Biochemist: The target is the omega subunit of DNA-directed RNA polymerase from a Planctomycetota bacterium, possibly only one domain of it. Omega is a small subunit of the bacterial enzyme that makes RNA. The binder is an antibody Fv, a VH paired with a VL.

Target sequence: MNYKSLDTLINQVGGPLRLTTLIISRARQLTKKAEPYIETEIDDPVEIAFAELMQNKIMLNDEEKK

Starting binder, VH and VL: VH: QVQLVQSGAEVKKPGSSVKVSCKASGGTYSNLAISWVRQAPGQGLEWMGWIILKRGTTNYAQKFQGRVIITADESSNTAYMELNSLKSEDTAVYYCAKMGEKDDDSNIVIYEPLLDIWGQGTMVTVSS VL: DIVLTQTPLSLPVSLGDQASISCRSSQSVVKYGGDPLLHWYLQKPGQSPKLLIYKASNRASGVPDRFSGSGSGTDFTLKISRVEAEDLGVYFCSQDDEYNRQTFGAGTKLELK

Backbone model:
């Protein structure tokens, strides 16, 4: 992961803490066998979560749970 | 239920710009994402781009890259589509539509460009 | 870029007929969670488009069960088992790529003979 891509993702999510929270939360879901929202051969849950974010598939929830 | 109301019809000269608004009401707006789709008279649908309102994250169709600017005003729950350097072939109805989202966890939203709620359309006529 | 080719472009029917509309993609349609990201919309005269079928085979809320979608890879089909007057209009297929960018087919006009 290069600095340029990471800075872009930080801005996309609205801050480095928000990015960390998103990636950890999604990686935990993927470790528990959630289906990826990308077609990939990647096995690592953290790498999958970053790819999902880079492909605009996921974001942090800014709403109360319905 | 989210409802989308667009600004009124416009008549423009070639070379000018148009900015169409799309106001969302009746729902939760933290995760709202709006797609813009146009339809020339008697023609099919053509995707222009989308925006996630709160984050301002955009993605543009390659055909419109450099001519379209999609923005949002969070305080008014309004998305805007601005199309520059207008030509006669830009005469069309411009729709905004709400993208689908899935949320079965309070931490993560998944965006899908399923356009389940559409605005009424805004006719833009470009005539010399 | 992906091109969606719909056939036929015009489909004249009588009420009560079965109708079938094809959408062919120039590339395999992206799948997430096993579901192809291929959708169908109906635009009735003078109205905005309305979502009909999403992810190839799932009916949107309020869509009657006479509408069904099927397909995978590059070939997708929308079927109407018994056409009613409210079904007349233009049907569009659409697909989403891996970056949520959209493409629409040219449309199929379902009209009375």
């Amino acid at each position: 992961m290069n600095y340029k891509s990471l800075d872009t993702l930080i801005n996309q999510v609205g801050g480095p803490l928000r990015l960390t929270t998103l990636i950890i939360s999604r990686a935990r879901q993927l470790t528990k066998k959630a289906e990826p929202y990308i077609e990939t051969e990647i096995d690592d849950p953290v790498e999958i979560a970053f790819a999902e974010l880079m492909q605009n598939k996921i974001m942090l929830n800014d709403e109360e749970k319905k | 239920q989210v409802q989308l109301v667009q600004s009124g019809a416009e008549v423009k000269k070639p070379g000018s710009s148009v900015k169409v608004s799309c106001k969302a009401s009746g729902g939760t707006y933290s995760n709202l994402a709006i797609s813009w789709v146009r339809q020339a008279p008697g023609q099919g649908l053509e995707w222009m781009g989308w925006i996630i309102l709160k984050r301002g994250t955009t993605n543009y169709a390659q055909k419109f890259q450099g001519r379209v600017i999609i923005t949002a005003d969070e305080s008014s729950n309004t998305a805007y589509m601005e199309l520059n350097s207008l030509k006669s072939e830009d005469t069309a109805v411009y729709y905004c539509a709400k993208m689908g989202e899935k949320d079965d966890d309070s931490n993560i939203v998944i965006y899908e460009p399923l356009l389940d709620i559409w605005g009424q359309g805004t006719m833009v006529t470009v005539s010399s | 870029d992906i091109v969606l080719t719909q056939t036929p472009l015009s489909l004249p029917v009588s009420l009560g007929d079965q109708a079938s509309i094809s959408c062919r993609s120039s590339q395999s349609v992206v799948k997430y969670g096993g579901d192809p990201l291929l959708h169908w919309y109906l635009q009735k005269p003078g109205q905005s488009p309305k979502l009909l079928i999403y992810k190839a085979s799932n009916r949107a809320s309020g869509v009657p069960d006479r509408f069904s979608g099927s397909g995978s890879g590059t070939d997708f089909t929308l079927k109407i088992s018994r056409v009613e007057a409210e079904d007349l209009g233009v049907y569009f297929c659409s697909q989403d790529d891996e970056y949520n960018r959209q493409t629409f087919g040219a449309g199929t006009k379902l009209e009375l003979k």

What does the site look like?

Structural biologist: It is a mixed surface. Helices supply L22, S25, R26 and Q29, a short strand runs from I58 to M59 and L60, and loops bring in Y37, N56, K57, N61, D62 and E63. I prefix binder residues with H: or L:, leave target residues bare, and number each chain sequentially. In the starting model, H:I108 covers L22, S25, R26 and I58, while the backbones of H:N107, H:V109 and H:Y111 pair with those of N61, M59 and K57. H:N31 hydrogen-bonds to N61, H:R55 forms a salt bridge with D62, L:Y32 lies against Y37, and L:N100 bonds to K57 and the backbone of N56. All of this, structures and binding effects alike, is computed rather than measured, so experiments could disagree.

Biochemist: Explain what the H:S106E and L:Y99P mutations do to the binding of the binder.

Structural biologist: They leave predicted binding about unchanged, so the starting design remains the best design so far. H:S106 gives a backbone hydrogen bond to N61; H:E106 rests on Q29 instead. L:P99 still touches Q55, as L:Y99 does, but neighbouring L:E98 loses its contact there. The likely reading is that small gains and losses offset each other.

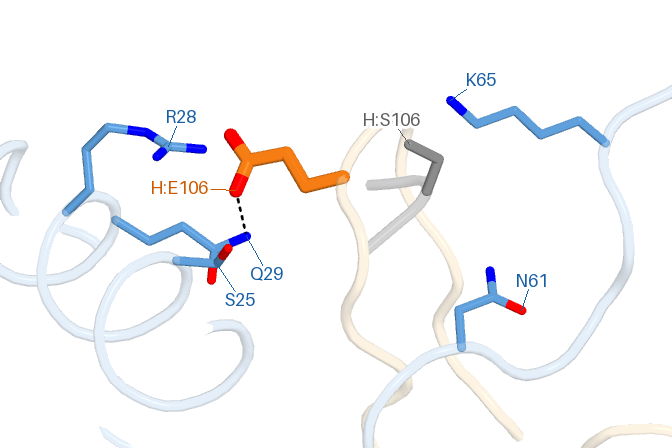
Close-up of H:S106E, with the old side chain in gray, the new one in orange and target residues S25, R28, Q29, N61 and K65 in blue. In every panel, a dashed line is a polar contact in that particular model; some don't hold up in repeat predictions, and the text doesn't count them.

Biochemist: Could H:D104V with H:I108L cost the binder some of its grip on the target?

Structural biologist: Yes, the predicted grip loosens, and the mutant is dropped. H:D104 has no steady contact to lose, whereas H:I108 sits on L22, S25, R26 and I58. The mutant's modelled position is too uncertain to show what replaces those contacts. Leucine is as greasy as isoleucine and the same size, so the contacts don't explain the loss, nor which mutation causes it.

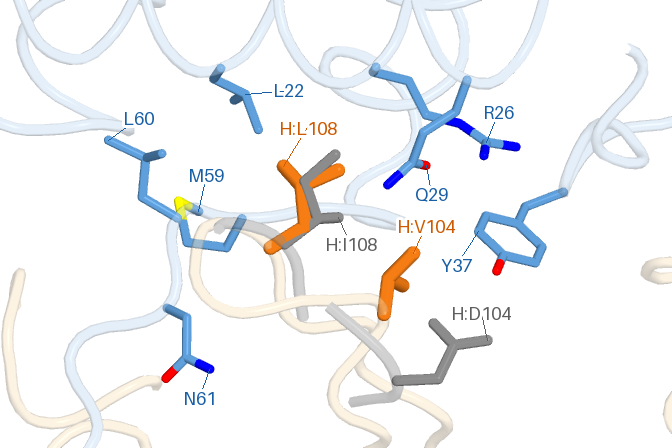
Close-up of H:I108L and H:D104V near target residues L22, R26, Q29, Y37, M59, L60 and N61.

Biochemist: Does the binder bind the target better with H:D105E and L:N100R?

Structural biologist: No, worse, by prediction, and the starting design still stands. H:D105 hydrogen-bonds to Q29, and L:N100 to both K57 and the backbone of N56. No trustworthy arrangement emerges for the mutant. One plausible reason is that L:R100 brings a positive charge towards the positive K57, though the change at H:105 may share the blame.

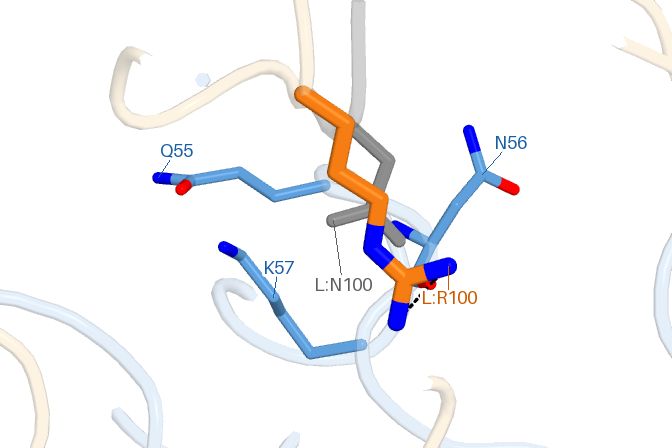
Close-up of L:N100R near target residues Q55, N56 and K57.

Biochemist: Summarise the binding consequence of the H:I108E, L:L37I variant for the target.

Structural biologist: Reduced binding, as modelled, so this mutant isn't kept either. L:L37 makes only a slight contact with K57, but H:I108 is a central greasy contact. The new side chains can't be placed reliably. A charged glutamate probably suits the greasy L22 and I58 poorly, although the pair doesn't isolate that effect.

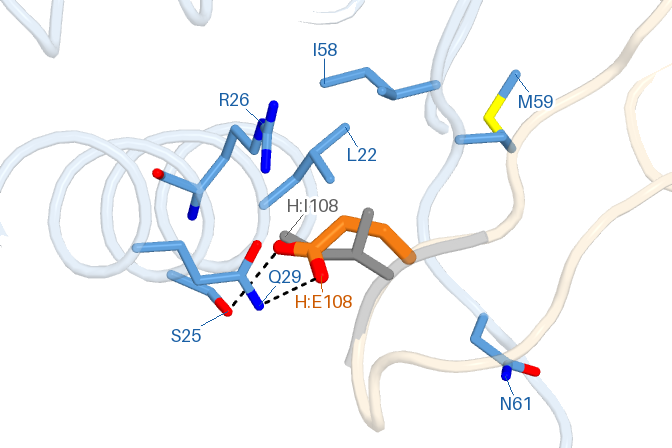
Close-up of H:I108E near target residues L22, S25, R26, Q29, I58, M59 and N61.

Biochemist: Explain what H:T57V and H:I110V do to the binding of the binder.

Structural biologist: They enhance predicted binding, and this mutant becomes the best design so far. Yet the direct contacts hardly change: H:V57 still lies on Q12, as threonine did, and H:V110 still lies on Y37, as isoleucine did. Nearby, H:D104 gains a hydrogen bond to Q29 while H:S106 loses its backbone bond to N61. That doesn't account for the gain, and the two mutations can't be separated.

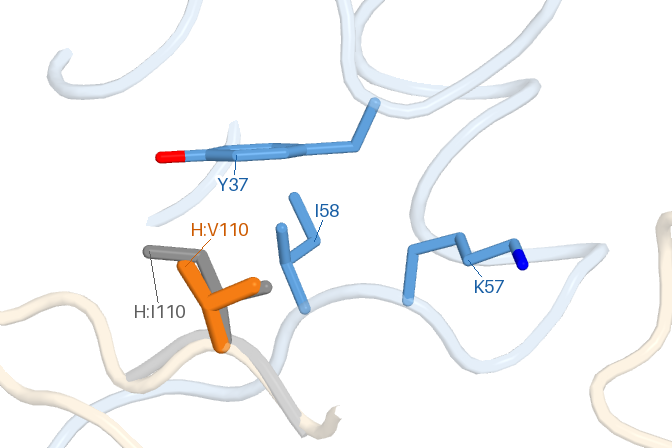
Close-up of H:I110V near target residues Y37, K57 and I58.

Biochemist: Could H:R55D with L:Y99F cost the binder some of its grip on the target?

Structural biologist: Yes, the grip is predicted to loosen badly, and the double-valine design stays in place. There, H:R55 reaches Q12 and G14, and L:Y99 touches Q55. The mutant has no dependable modelled interface. Aspartate is shorter than arginine and reverses its charge, which probably fits poorly with D62 nearby. L:F99 keeps the ring but loses the hydroxyl, and its share is unknown.

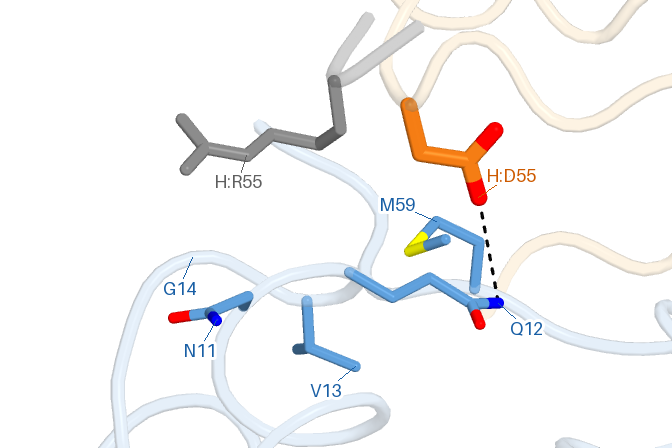
Close-up of H:R55D near target residues N11, Q12, V13, G14 and M59.

Biochemist: Does the binder bind the target better with H:N107F and H:V110I?

Structural biologist: No, worse, according to the model, so neither mutation is carried forward. H:N107 hydrogen-bonds to S25, touches L60 and pairs backbone to backbone with N61. H:F107 keeps the pairing and touches S25 and K65, but gives up the hydrogen bond and L60. Phenylalanine has no polar group to offer this partly polar spot, which may be the cost. H:I110 still meets Y37, but restoring isoleucine could also contribute.

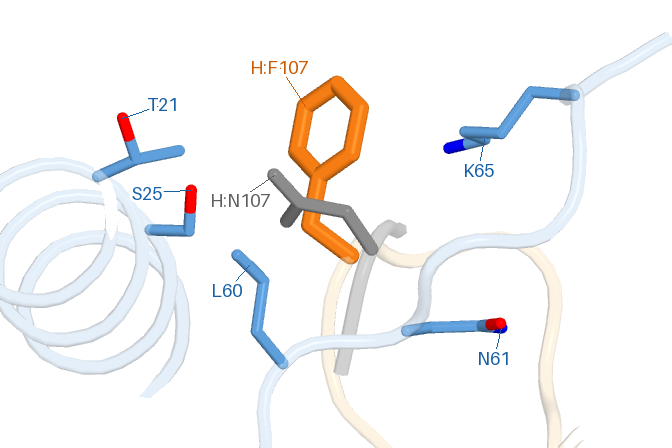
Close-up of H:N107F near target residues T21, S25, L60, N61 and K65.

Biochemist: Summarise the binding consequence of the H:S30M, H:D103N variant for the target.

Structural biologist: Essentially unaltered binding, by prediction, and the best design so far doesn't change. H:S30 only grazes D62, while H:M30 settles against D62 and E63. H:N103 keeps the same slight contact with N61 that H:D103 has. Methionine's extra contact is with acidic residues, where a greasy side chain probably earns little.

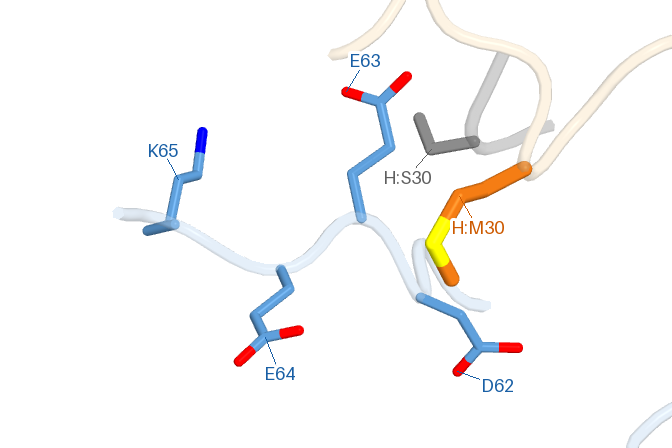
Close-up of H:S30M near target residues D62, E63, E64 and K65.

Biochemist: Explain what H:I52W and H:I108W do to the binding of the binder.

Structural biologist: They impair it severely in the predictions, and the mutant is discarded. H:I52 has a slight contact with M59, and H:I108 covers L22, S25, R26 and I58. With both tryptophans in, no reliable interface is modelled. Tryptophan is much larger than isoleucine, so crowding is a reasonable inference, but at which position remains open.

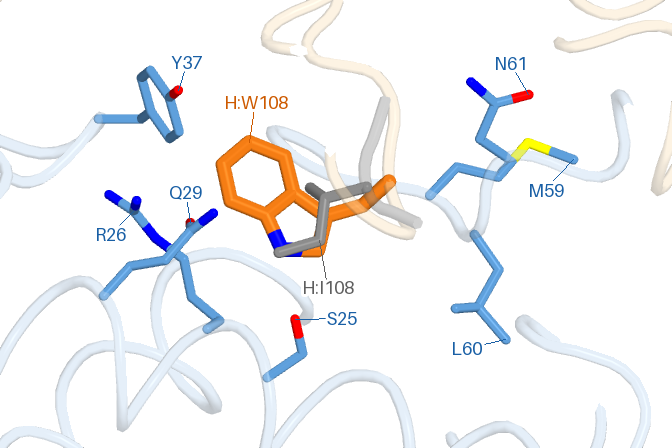
Close-up of H:I108W near target residues S25, R26, Q29, Y37, M59, L60 and N61.

Biochemist: Could H:I108V with L:E98D cost the binder some of its grip on the target?

Structural biologist: No, the predicted grip tightens, and this becomes the best design so far. H:V108 keeps all of isoleucine's contacts and adds Q29. L:E98 only grazes Q55 and K57, whereas L:D98 makes a backbone hydrogen bond to Q55. Backbone bonds also appear from H:S106 to N61 and from L:D97 to K57, and H:N107 reaches T21, while H:D104 loses its bond to Q29. Two slightly smaller side chains may let the loops settle closer, but credit can't be divided.

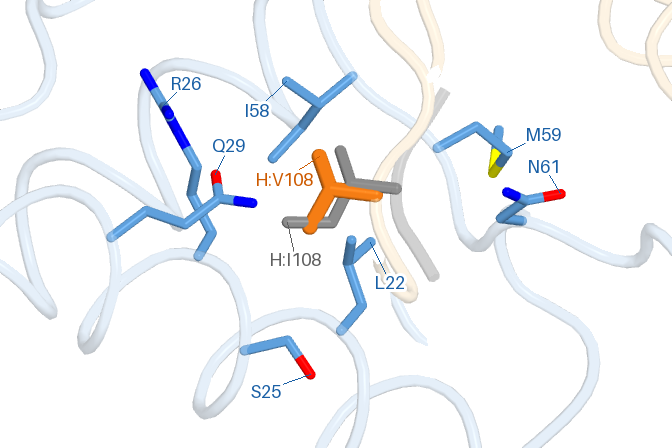
Close-up of H:I108V near target residues L22, S25, R26, Q29, I58, M59 and N61.

Biochemist: Does the binder bind the target better with L:D35T and L:D97Y?

Structural biologist: No, far worse, by prediction, and the previous design is retained. L:D35 has no steady contact, and L:T35 gains a hydrogen bond to the target's E35. L:D97 loses its backbone bond to K57, and L:Y97 bonds to E39 instead. On the heavy chain, H:S30 leaves E63 and H:K54 leaves D62, while H:R55 meets V13 and both H:V57 and H:N59 meet N56. Tyrosine is much bulkier than aspartate and may push the loop out of place, though L:D35T could matter too.

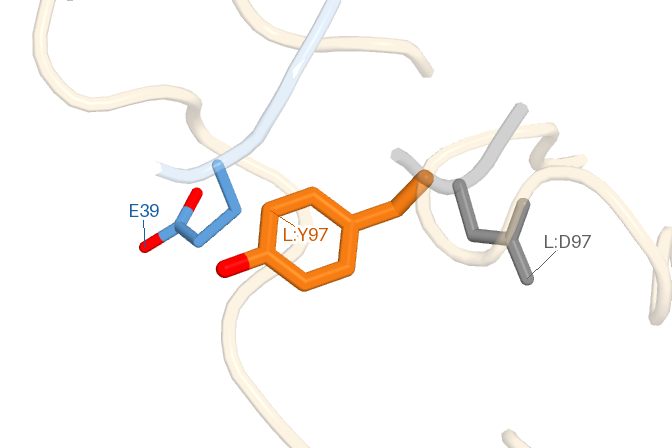
Close-up of L:D97Y near target residue E39, with the old binder laid onto the new pose.

Biochemist: Summarise the binding consequence of the H:K54Y, L:Y32K variant for the target.

Structural biologist: Roughly unaltered binding, as computed, so the mutant isn't adopted. H:Y54 still lies against D62, and L:K32 against Y37, as the original residues do. H:R55 gains a hydrogen bond to the backbone of V13 and a contact with M59, while H:S30 loses E63 and L:D98 loses its backbone bond to Q55. These shifts probably cancel out.

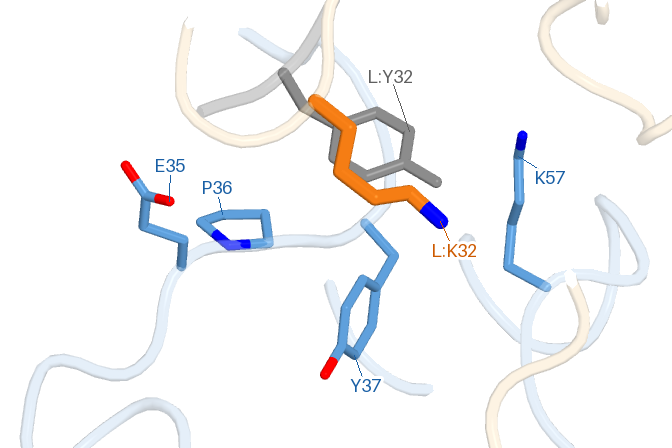
Close-up of L:Y32K near target residues E35, P36, Y37 and K57.

Biochemist: Explain what H:N31Q and H:V57L do to the binding of the binder.

Structural biologist: They impair it greatly in the predictions, and both are left behind. H:N31 hydrogen-bonds to N61, but H:Q31 merely grazes L60, N61 and D62. H:L57 still covers Q12. Elsewhere, H:K54 leaves D62 and comes near the like-charged R18, and L:D97 loses its backbone bond to K57. Glutamine has the same amide on a longer chain, so it may simply fit N61 less well; leucine's part is unresolved.

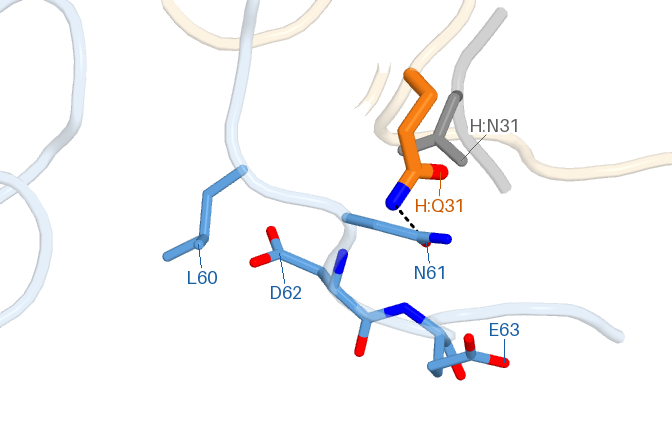
Close-up of H:N31Q near target residues L60, N61, D62 and E63.

Biochemist: Could H:N107Y with L:Y32V cost the binder some of its grip on the target?

Structural biologist: No, the grip is predicted to tighten, and this mutant is now the best design so far. H:N107 touches T21 and hydrogen-bonds to S25. H:Y107 gives up that bond but covers T21, S25 and L60, and its backbone pairing with N61 survives. L:V32 still touches Y37. Tyrosine's large ring with a polar hydroxyl plausibly suits this mixed patch, though L:Y32V may also help.

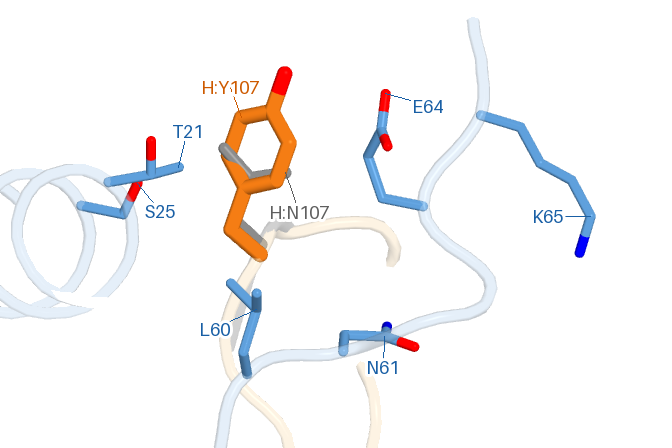
Close-up of H:N107Y near target residues T21, S25, L60, N61, E64 and K65.

Biochemist: Does the binder bind the target better with H:Y107L and L:N100D?

Structural biologist: No, far worse, by prediction, so the tyrosine design is kept. H:L107 holds the backbone pairing with N61 but touches only S25, losing T21 and L60. L:D100 gains a salt bridge with K57 yet loses the hydrogen bond to the backbone of N56. H:V109 and H:Y111 also come away from M59. Leucine is smaller than tyrosine and has no polar group, a likely part of the cost, but L:N100D may add to it.

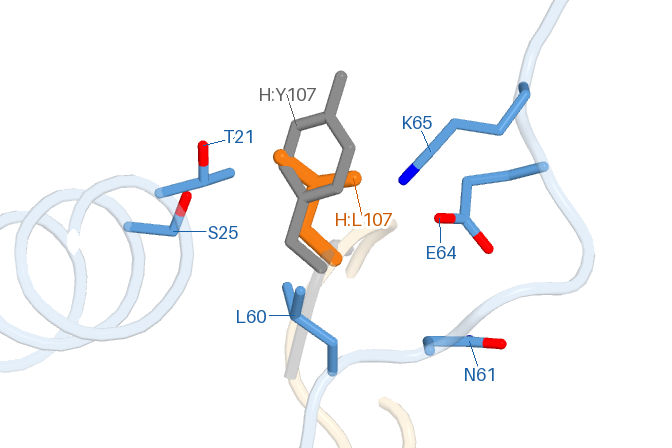
Close-up of H:Y107L near target residues T21, S25, L60, N61, E64 and K65.

Biochemist: Which design finishes as the overall best?

Structural biologist: The one carrying H:T57V, H:N107Y, H:I108V, H:I110V, L:Y32V and L:E98D. It is predicted to bind far better than the starting design.

Final binder, VH and VL: VH: QVQLVQSGAEVKKPGSSVKVSCKASGGTYSNLAISWVRQAPGQGLEWMGWIILKRGVTNYAQKFQGRVIITADESSNTAYMELNSLKSEDTAVYYCAKMGEKDDDSYVVVYEPLLDIWGQGTMVTVSS VL: DIVLTQTPLSLPVSLGDQASISCRSSQSVVKVGGDPLLHWYLQKPGQSPKLLIYKASNRASGVPDRFSGSGSGTDFTLKISRVEAEDLGVYFCSQDDDYNRQTFGAGTKLELK

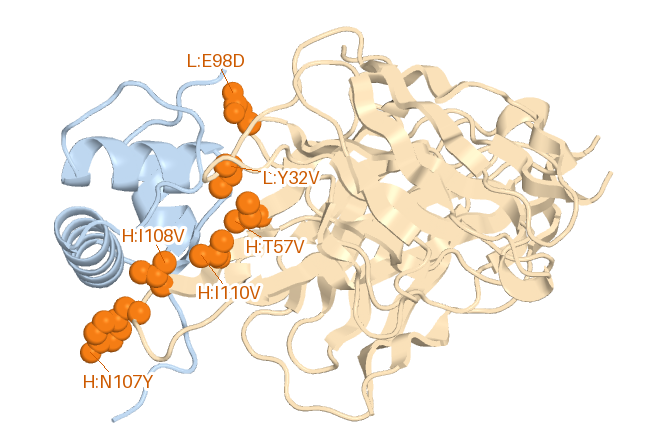
The whole final complex, with the target in pale blue, the binder in pale orange and the side chains that differ from the start as orange spheres.

Biochemist: So what does this target want from a binder?

Structural biologist: Mostly a well-fitted heavy-chain CDR3, as far as the predictions go. At H:108, facing L22, S25, R26 and I58, they favor a compact, branched greasy residue: valine sits in the best design, while the pairs containing leucine, glutamate or tryptophan all do worse. At H:107 they favor tyrosine, large and partly polar, over phenylalanine or leucine. At H:110, valine against Y37 looks suitable. Throughout, the backbone pairing with K57, M59 and N61 is worth protecting.

Around that core, keep asparagine at H:31 for N61, arginine at H:55 near D62, and a small valine at H:57 over Q12. On the light chain, keep asparagine at L:100, since the pairs with arginine or aspartate there both lose, and short aspartates at L:97 and L:98, whose backbones bond to K57 and Q55. H:30, H:54, H:103 and H:106 each accept the one change tried, and L:32 accepts lysine or valine against Y37.

What to avoid is bulk at H:108 or L:97, a negative charge at H:55 or H:108, and trading L:N100 for a charge. Every mutation came with a partner, so these preferences belong to pairs first and to single positions only by inference.